Mutating a minibinder against a winged helix-turn-helix regulator

The target was a winged helix-turn-helix transcriptional regulator from Pseudomonadota, or one domain of it: MRHLDSSHIHQLADMFRLLGDPSRLRLVVTLCGGALPATTAAEAAGLSPQLASHHLRLLKAARLVRGIRHGRQIFYDVADDHVRHMLADMAAHVAEPHKEDSALDDHLEHTA

The starting binder had 92 residues: GAAAERYNAAEKRMLDILDAADESPSEELGEEMLAGIKQAIAIVEAAPDDPKARKNLRQFLNHLLGQPPNIFGSEEIWEEIRAEATEFLESQ

This is the structural model for those sequences.
């Protein structure tokens, strides 16, 4: 594990707070498939253009996405492969068949 | 159509209010947000056969409820906003 100072912990917490909104998360997941213009990303993520643009601004400020200038157009992409791999790993985890944690659930219920 | 355009205009106004409040919190902006939310709900409820506008409003309200409670400089106005948004989100 890389060493994280207090500033990095707060920055990381802010990144996860932003990803805790389903519409923002869907937008970042959409961008994991490749860089897109804002309007195309909005459409693919099922968001209004205005909300998608607002979210992209927040995500860029938090360094979860980046803007790539291509002529007069700006494409958005996930910030780097670290973000892409983290989301891919979490998506794989969520897709795994759900099992109940019988030992933990039994422990939590024993006080009755 | 007309309902979709009215909703889009209301959403843009509410997002502009958030940007202004983030730069300079004020209770007046919070009152404008509360009015904007009520207007957006009225637009959505008057067009029950447009599920996209309802979906978009739910997405906006979820984003709004993630803001810090002091974004408008008044806990009182924030609680009114939160109550209105939560009531809509729970009403389905």
């Amino acid at each position: 594990m890389r060493h994280l100072d207090s500033s990095h912990i707060h920055q990381l917490a802010d990144m996860f707070r932003l990803l805790g909104d389903p519409s923002r998360l869907r937008l970042v997941v959409t961008l994991c498939g490749g860089a897109l213009p804002a309007t195309t990303a909005a459409e693919a993520a099922g968001l209004s253009p205005q909300l998608a643009s607002h979210h992209l601004r927040l995500l860029k400020a938090a360094r979860l996405v980046r803007g790539i200038r291509h002529g007069r157009q700006i494409f958005y992409d996930v910030a780097d492969d670290h973000v892409r791999h983290m989301l891919a790993d979490m998506a794989a985890h969520v897709a795994e068949p759900h099992k109940e944690d019988s030992a933990l659930d039994d422990h939590l219920e024993h006080t009755a | 159509g007309a309902a979709a355009e009215r909703y889009n205009a209301a959403e843009k106004r509410m997002l502009d209010i958030l940007d202004a409040a983030d730069e300079s919190p004020s209770e007046e902006l919070g009152e404008e947000m509360l009015a904007g939310i009520k207007q957006a709900i009225a637009i959505v409820e008057a067009a029950p056969d447009d599920p996209k506008a309802r979906k978009n409003l739910r997405q906006f309200l979820n984003h709004l409820l993630g803001q810090p409670p002091n974004i408008f400089g008044s806990e009182e106005i924030w609680e009114e906003i939160r109550a209105e948004a939560t009531e809509f989100l729970e009403s389905q």

The target site comprised helical residues Ser23, Arg24, Arg26, Gln50, Leu51, His54, His55, Arg57 and Leu58, with loop residues Asp21, Gly46, Leu47 and Ser48. The binder faced it with Glu11, Leu15 and Asp19 on helix 1 and Lys55, Gln59 and His63 on helix 3. All structures and binding outcomes here were computed, not measured. Each step mutated the best binder so far, the current lead, and was judged against it.

1. Glutamate 11 went to proline, aspartate 19 to serine and asparagine 56 to threonine. Glu11 had hydrogen-bonded to target Ser48, Asp19 had formed a salt bridge with target Arg57, and Asn56 had grazed target Gly46 and Ser48. Computed binding fell sharply, and the binder could not be placed reliably. Lost polar bonds or a proline-distorted helix could have been responsible.

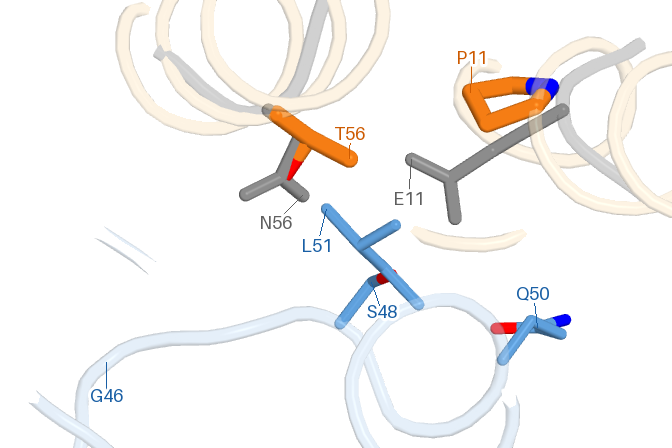
Asparagine 56 to threonine and glutamate 11 to proline, overlaid on the earlier pose, with old side chains gray, new ones orange and target Gly46, Ser48, Gln50 and Leu51 blue. In every panel, a dashed line is a polar contact in that particular model; the text follows the consensus of the predictions, so the two can differ.

2. Glutamate 11 to aspartate shortened the partner of target Ser48, while asparagine 62 to threonine altered a marginal contact with target Asp21. The pair ranked far worse, with an uncertain pose. Aspartate may have fallen short of the serine, though neither mutation was isolated.

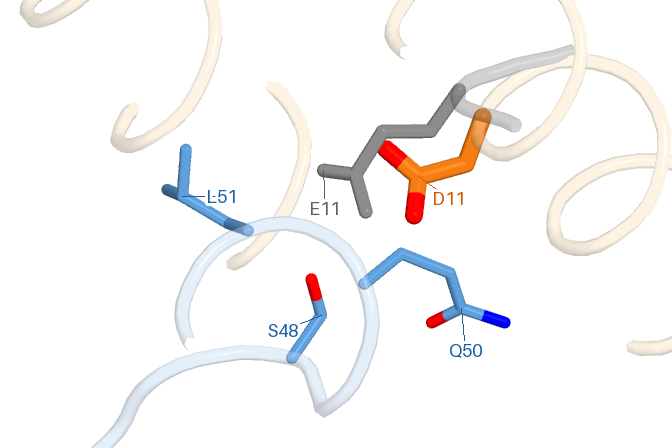
Glutamate 11 to aspartate, beside target Ser48, Gln50 and Leu51.

3. Glutamate 11 to tyrosine changed only the residue bonded to target Ser48. By the model, this design was much less likely to bind, and no dependable complex emerged. A bulky, neutral ring apparently could not stand in for the flexible carboxylate.

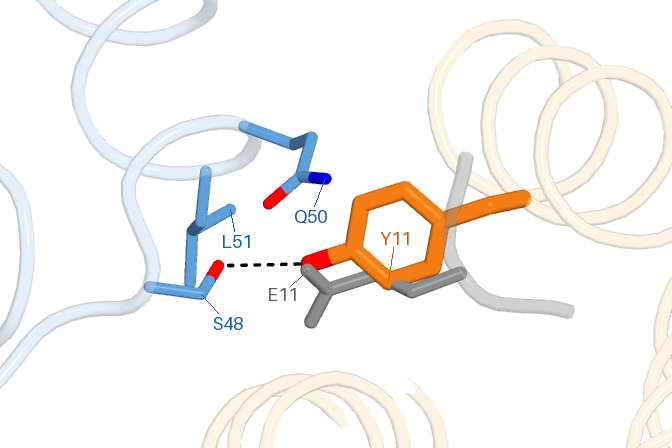
Glutamate 11 to tyrosine, near target Ser48, Gln50 and Leu51.

4. Asparagine 8 went to alanine, asparagine 56 to histidine and glutamine 59 to tyrosine. Asn8 had brushed target Gln50, Asn56 had skimmed target Gly46 and Ser48, and Gln59 had rested on target Leu47. Computed binding was about the same, and the current lead stayed. His56 now lay against target Leu47 and Ser48, while Tyr59 met target Ser23 and Leu47 and hydrogen-bonded to Arg26. The extra contacts brought no evident net benefit.

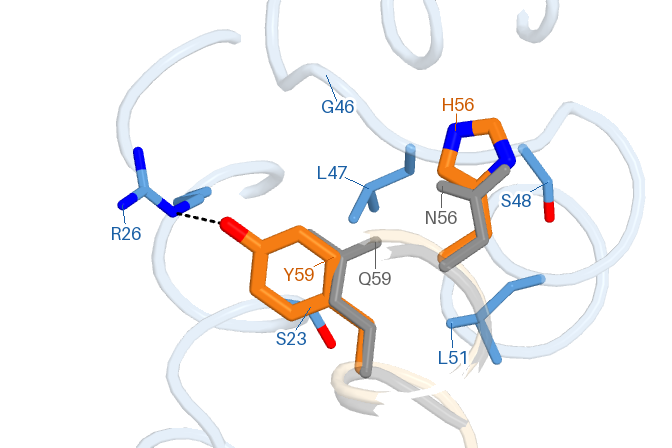
Glutamine 59 to tyrosine and asparagine 56 to histidine, with target Ser23, Arg26, Leu47 and Ser48.

5. This step combined glutamate 11 to aspartate, glutamine 59 to isoleucine and histidine 63 to asparagine. Glu11 and Gln59 had engaged target Ser48 and Leu47, respectively. His63 had hydrogen-bonded to target Arg24 and His54 and leaned on target His54 and His55. The model expected a much weaker binder and left its orientation unresolved. Any of these substitutions could have contributed.

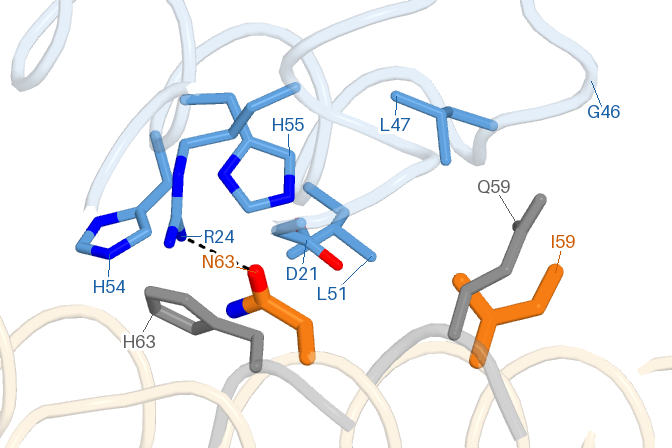
Histidine 63 to asparagine and glutamine 59 to isoleucine, with target Arg24, Leu47, His54 and His55.

6. Glutamate 11 to leucine replaced the partner of target Ser48, and phenylalanine 60 to leucine replaced a ring just reaching target Leu51. Computed binding dropped steeply, with no trustworthy pose. Leucine's side chain cannot hydrogen-bond, which plausibly mattered at position 11.

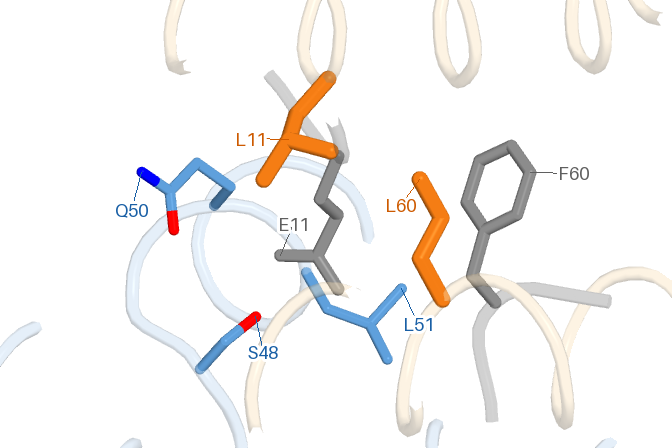
Glutamate 11 and phenylalanine 60 each to leucine, near target Ser48, Gln50 and Leu51.

7. Histidine 63 to asparagine came alone, at the contact with target Arg24, His54 and His55. It was expected to hurt badly, and the interface became uncertain. Asparagine offers hydrogen bonds, so the missing ingredient was probably the ring's reach or packing surface.

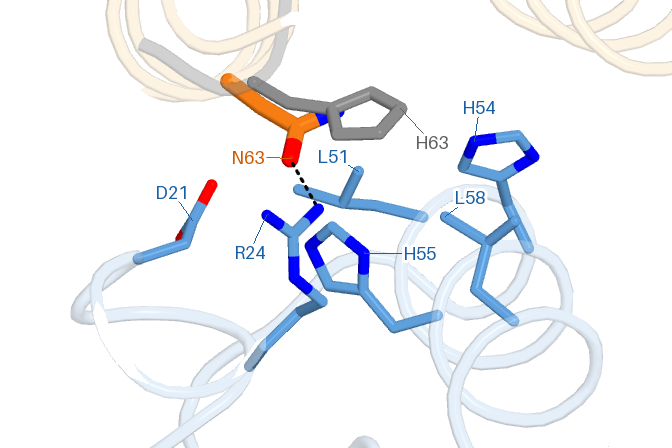
Histidine 63 to asparagine, among target Asp21, Arg24, His54 and His55.

8. Leucine 15 to histidine changed a side chain nestled against target Gln50, Leu51 and His54. The variant ranked far worse and lacked a convincing pose. A polar ring may have fitted this patch less well than leucine's hydrocarbon.

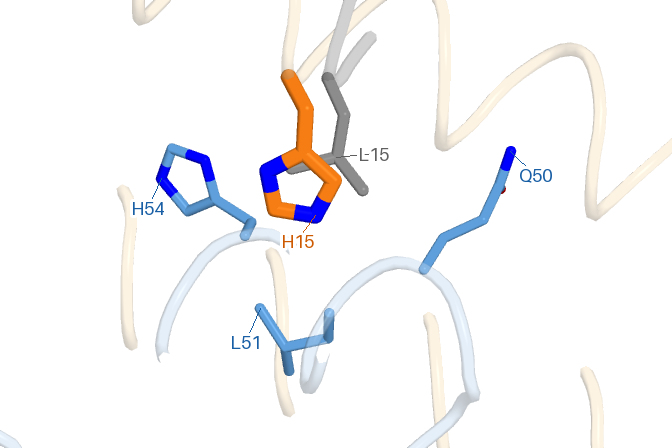
Leucine 15 to histidine, facing target Gln50, Leu51 and His54.

9. Tyrosine 7 to phenylalanine removed a hydroxyl from a helix 1 residue with no consistent target contact. Computed binding went up, making this the current lead. Phe7 also stayed off the interface, but Glu11 and Asn8 gained hydrogen bonds to target Gln50, the latter involving backbone. The effect was presumably indirect, perhaps through how helix 1 sat.

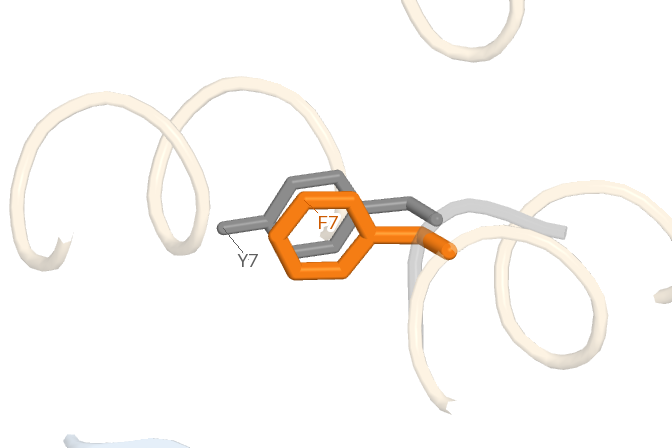
Tyrosine 7 to phenylalanine, with no target residue near enough to draw.

10. With Phe7 retained, asparagine 8 went to threonine, lysine 55 to alanine and glutamine 59 to tryptophan. Asn8 had bonded to target Gln50, and Lys55 had grazed target Gly46. Gln59 had hydrogen-bonded to that glycine's backbone while resting on target Leu47. Binding became far less likely, by the model, and no clear pose remained. Tryptophan may have crowded the loop, but its effect could not be separated.

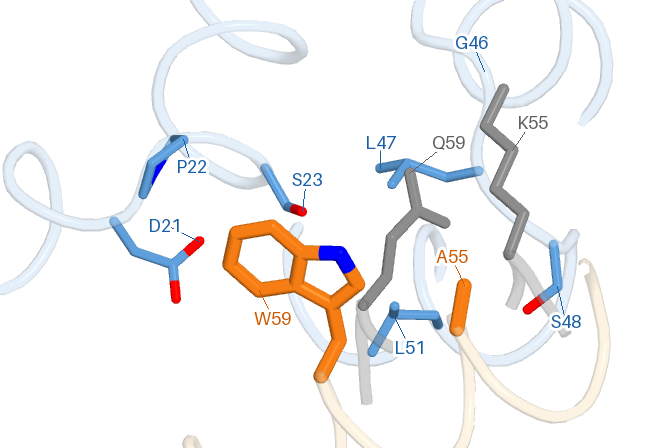
Glutamine 59 to tryptophan and lysine 55 to alanine, near target Ser23, Gly46 and Leu47.

11. Glutamine 59 to glutamate put a charge on the residue contacting target Gly46 and Leu47. It ranked far worse. Glu59 kept the leucine contact and formed a salt bridge with target Arg26, and His63 gained contact with target Leu51. The backbone bond to target Gly46 vanished, but the contacts did not readily explain so large a fall.

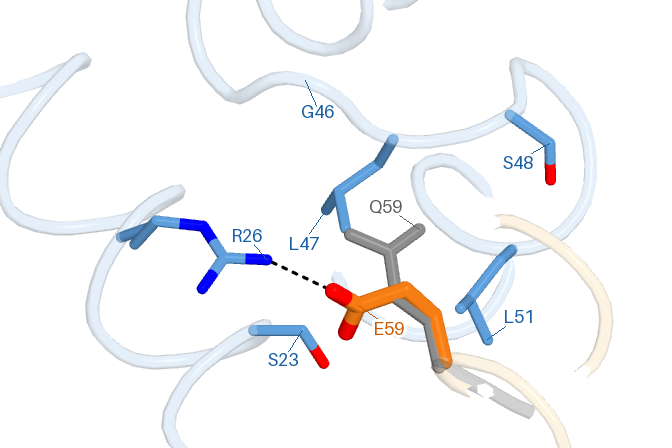
Glutamine 59 to glutamate, beside target Arg26, Gly46 and Leu47.

12. Aspartate 16 went to glutamate and histidine 63 to tyrosine. Asp16 had no lasting target contact, whereas His63 had engaged target Arg24, His54 and His55. The result was expected to be a stronger binder and became the current lead. Tyr63 kept the histidine's hydrogen bonds and packing and also reached target Asp21 and Leu51. Elsewhere, the hydrogen bonds to target Gln50 disappeared, while Glu11 settled against that residue and Asn56 against target Ser48. The larger ring plausibly filled the site better, although Glu16, still off the interface, could have contributed.

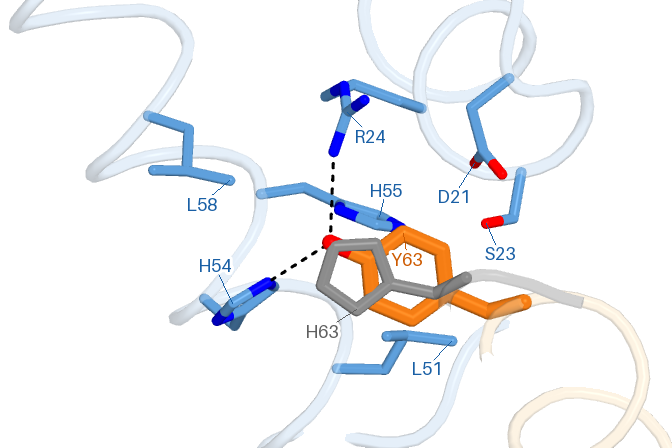
Histidine 63 to tyrosine, among target Asp21, Arg24, Leu51, His54 and His55.

13. In a binder now carrying Phe7, Glu16 and Tyr63, asparagine 8 went to histidine and leucine 15 to tyrosine. Both had lain against target Gln50, and Leu15 also against target Leu51 and His54. Computed binding went down. Tyr15 kept those neighbours, but His8 made only glancing contact. Asp19 gained a hydrogen bond to target His54 and Gln59 one to the backbone of target Ser48, while Glu11 lost its bond to that serine. The added bulk may have shifted helix 1.

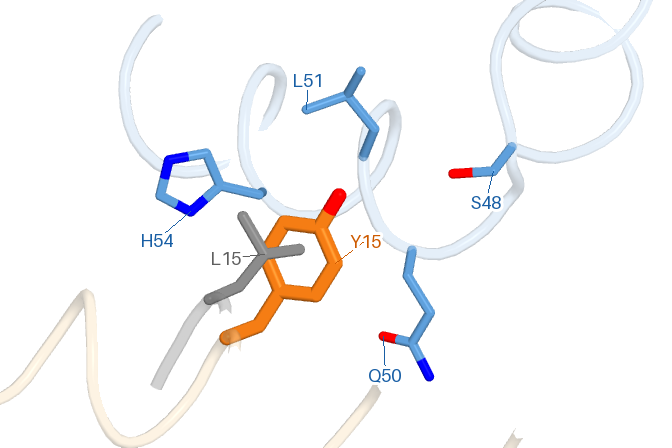
Leucine 15 to tyrosine, with target Ser48, Gln50, Leu51 and His54.

14. Asparagine 8 to glutamine lengthened a neighbour of target Gln50, and tyrosine 63 to arginine replaced the ring bonded to target Arg24 and His54. Together they were expected to hurt greatly, leaving the placement doubtful. Arginine probably sacrificed ring packing and may have been repelled by target Arg24.

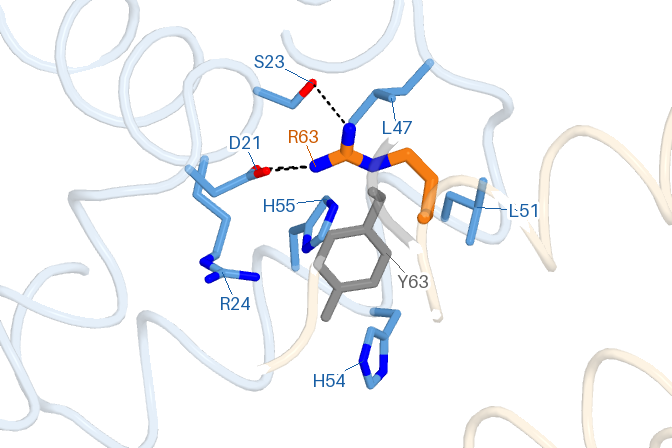
Tyrosine 63 to arginine, near target Asp21, Arg24, His54 and His55.

15. Glutamate 11 went to glycine and glutamine 59 to valine. The former had contacted target Ser48 and Gln50, the latter target Gly46 and Leu47. This design ranked far worse, without a credible complex. Lost side-chain hydrogen bonds and poorer helix formers were both plausible causes.

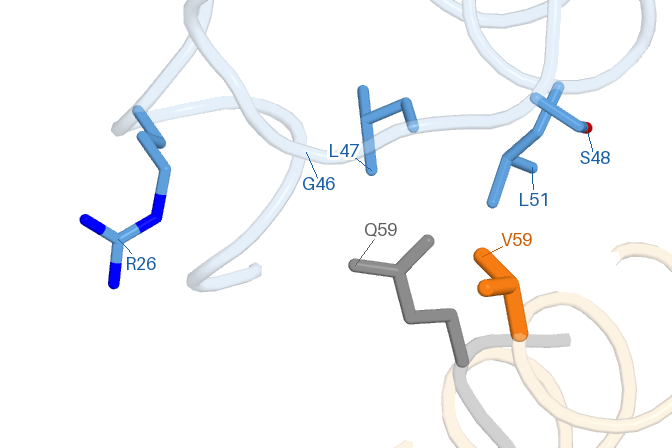
Glutamine 59 to valine, beside target Arg26, Gly46 and Leu47.

16. Glutamine 59 to glutamate returned, now alongside Glu16 and Tyr63, again replacing the partner of target Gly46 and Leu47. Computed binding hardly moved, and the mutation was not kept. Glu59 traded those contacts for a salt bridge to target Arg26. The contrast with step 11 suggested that its effect depended on the rest of the binder.

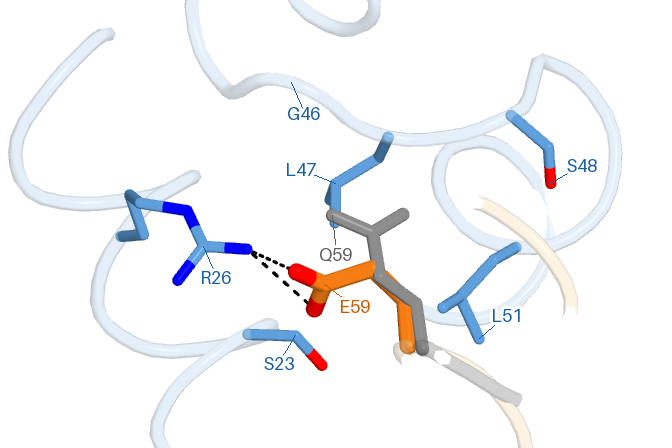
Glutamine 59 to glutamate, with target Ser23, Arg26, Gly46 and Leu47.

17. Asparagine 8 went to aspartate, leucine 15 to valine and tyrosine 63 to arginine. Asn8 and Leu15 had adjoined target Gln50, and Leu15 and Tyr63 had shared target Leu51 and His54. A much weaker binder was predicted, with no settled orientation. Packing on both helices may have suffered.

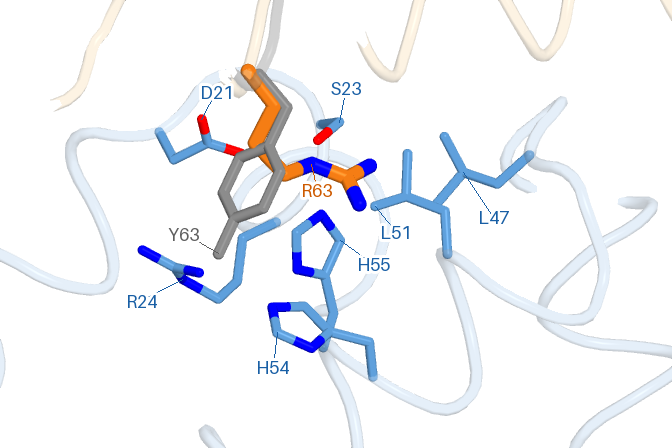
Tyrosine 63 to arginine, overlaid on the earlier pose, with target Arg24, Leu51, His54 and His55.

18. Glutamate 11 to leucine, leucine 15 to valine and tyrosine 63 to asparagine altered the partner of target Ser48 and both residues covering target Leu51 and His54. Computed binding plunged, and the new contacts could not be trusted. Lost hydrogen bonds and smaller packing surfaces were the likely causes.

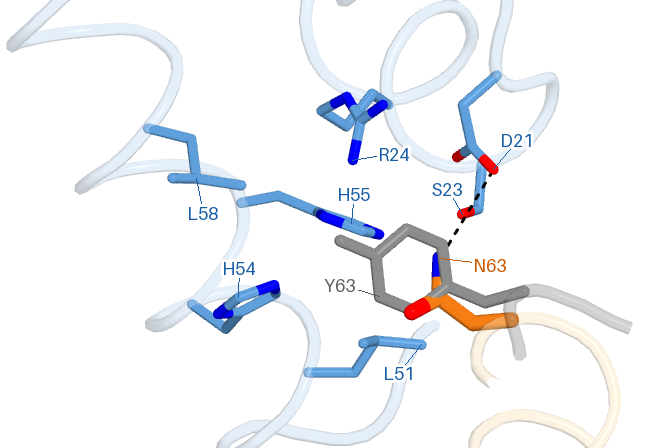
Tyrosine 63 to asparagine, among target Arg24, Leu51, His54 and His55.

19. Asparagine 8 went to alanine, alanine 53 to isoleucine and glutamine 59 to glutamate. Asn8 had rested on target Gln50, Ala53 on helix 3 had no persistent target contact, and Gln59 had engaged target Gly46 and Leu47. The combination ranked better and became the current lead. Glu59 paired with target Arg26 while still lying against target Leu47, Ala8 only brushed target Gln50, and Ile53 stayed off the interface. Glutamate alone had not helped, so its companions may have supported it, perhaps by steadying the helices.

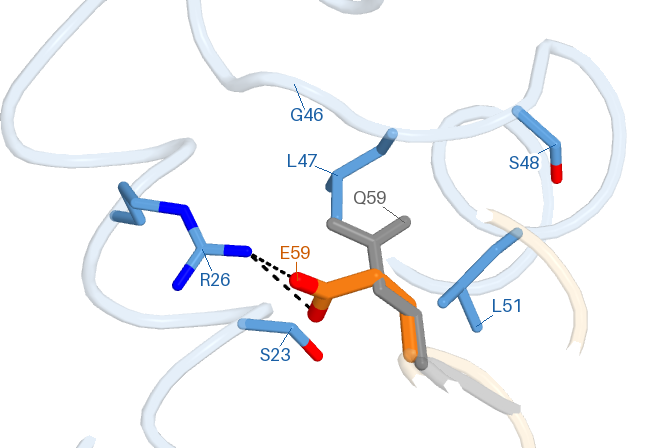
Glutamine 59 to glutamate, facing target Arg26, Gly46, Leu47 and Ser48.

The step 19 design was best overall, ranking far better than the start, with a confidently predicted interface. It carried Phe7, Ala8, Glu16, Ile53, Glu59 and Tyr63: GAAAERFAAAEKRMLEILDAADESPSEELGEEMLAGIKQAIAIVEAAPDDPKIRKNLREFLNYLLGQPPNIFGSEEIWEEIRAEATEFLESQ

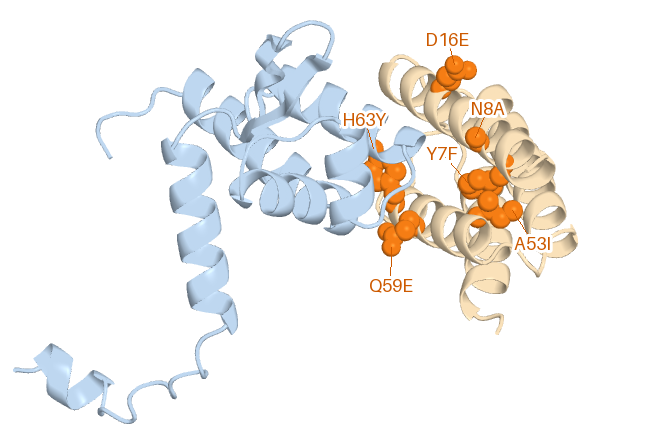
The final complex, with the target pale blue, the binder pale orange and side chains differing from the start as orange spheres.

On binder helix 1, the predictions favored a full-length glutamate at 11 for target Ser48 and a leucine at 15 against target Gln50, Leu51 and His54. On helix 3, they favored a hydrogen-bonding ring at 63, tyrosine in the best design, beside target Arg24, His54 and His55. Position 59 took glutamine or, in the final setting, glutamate paired with target Arg26. Asp19, Lys55 and Asn56 completed the interface at target Arg57, Gly46 and Ser48, respectively, but were never mutated alone. Away from the contacts, phenylalanine was preferred to tyrosine at 7. The predictions argued against replacing Glu11 or Leu15, giving up the ring at 63, or assuming that a new salt bridge would be enough by itself.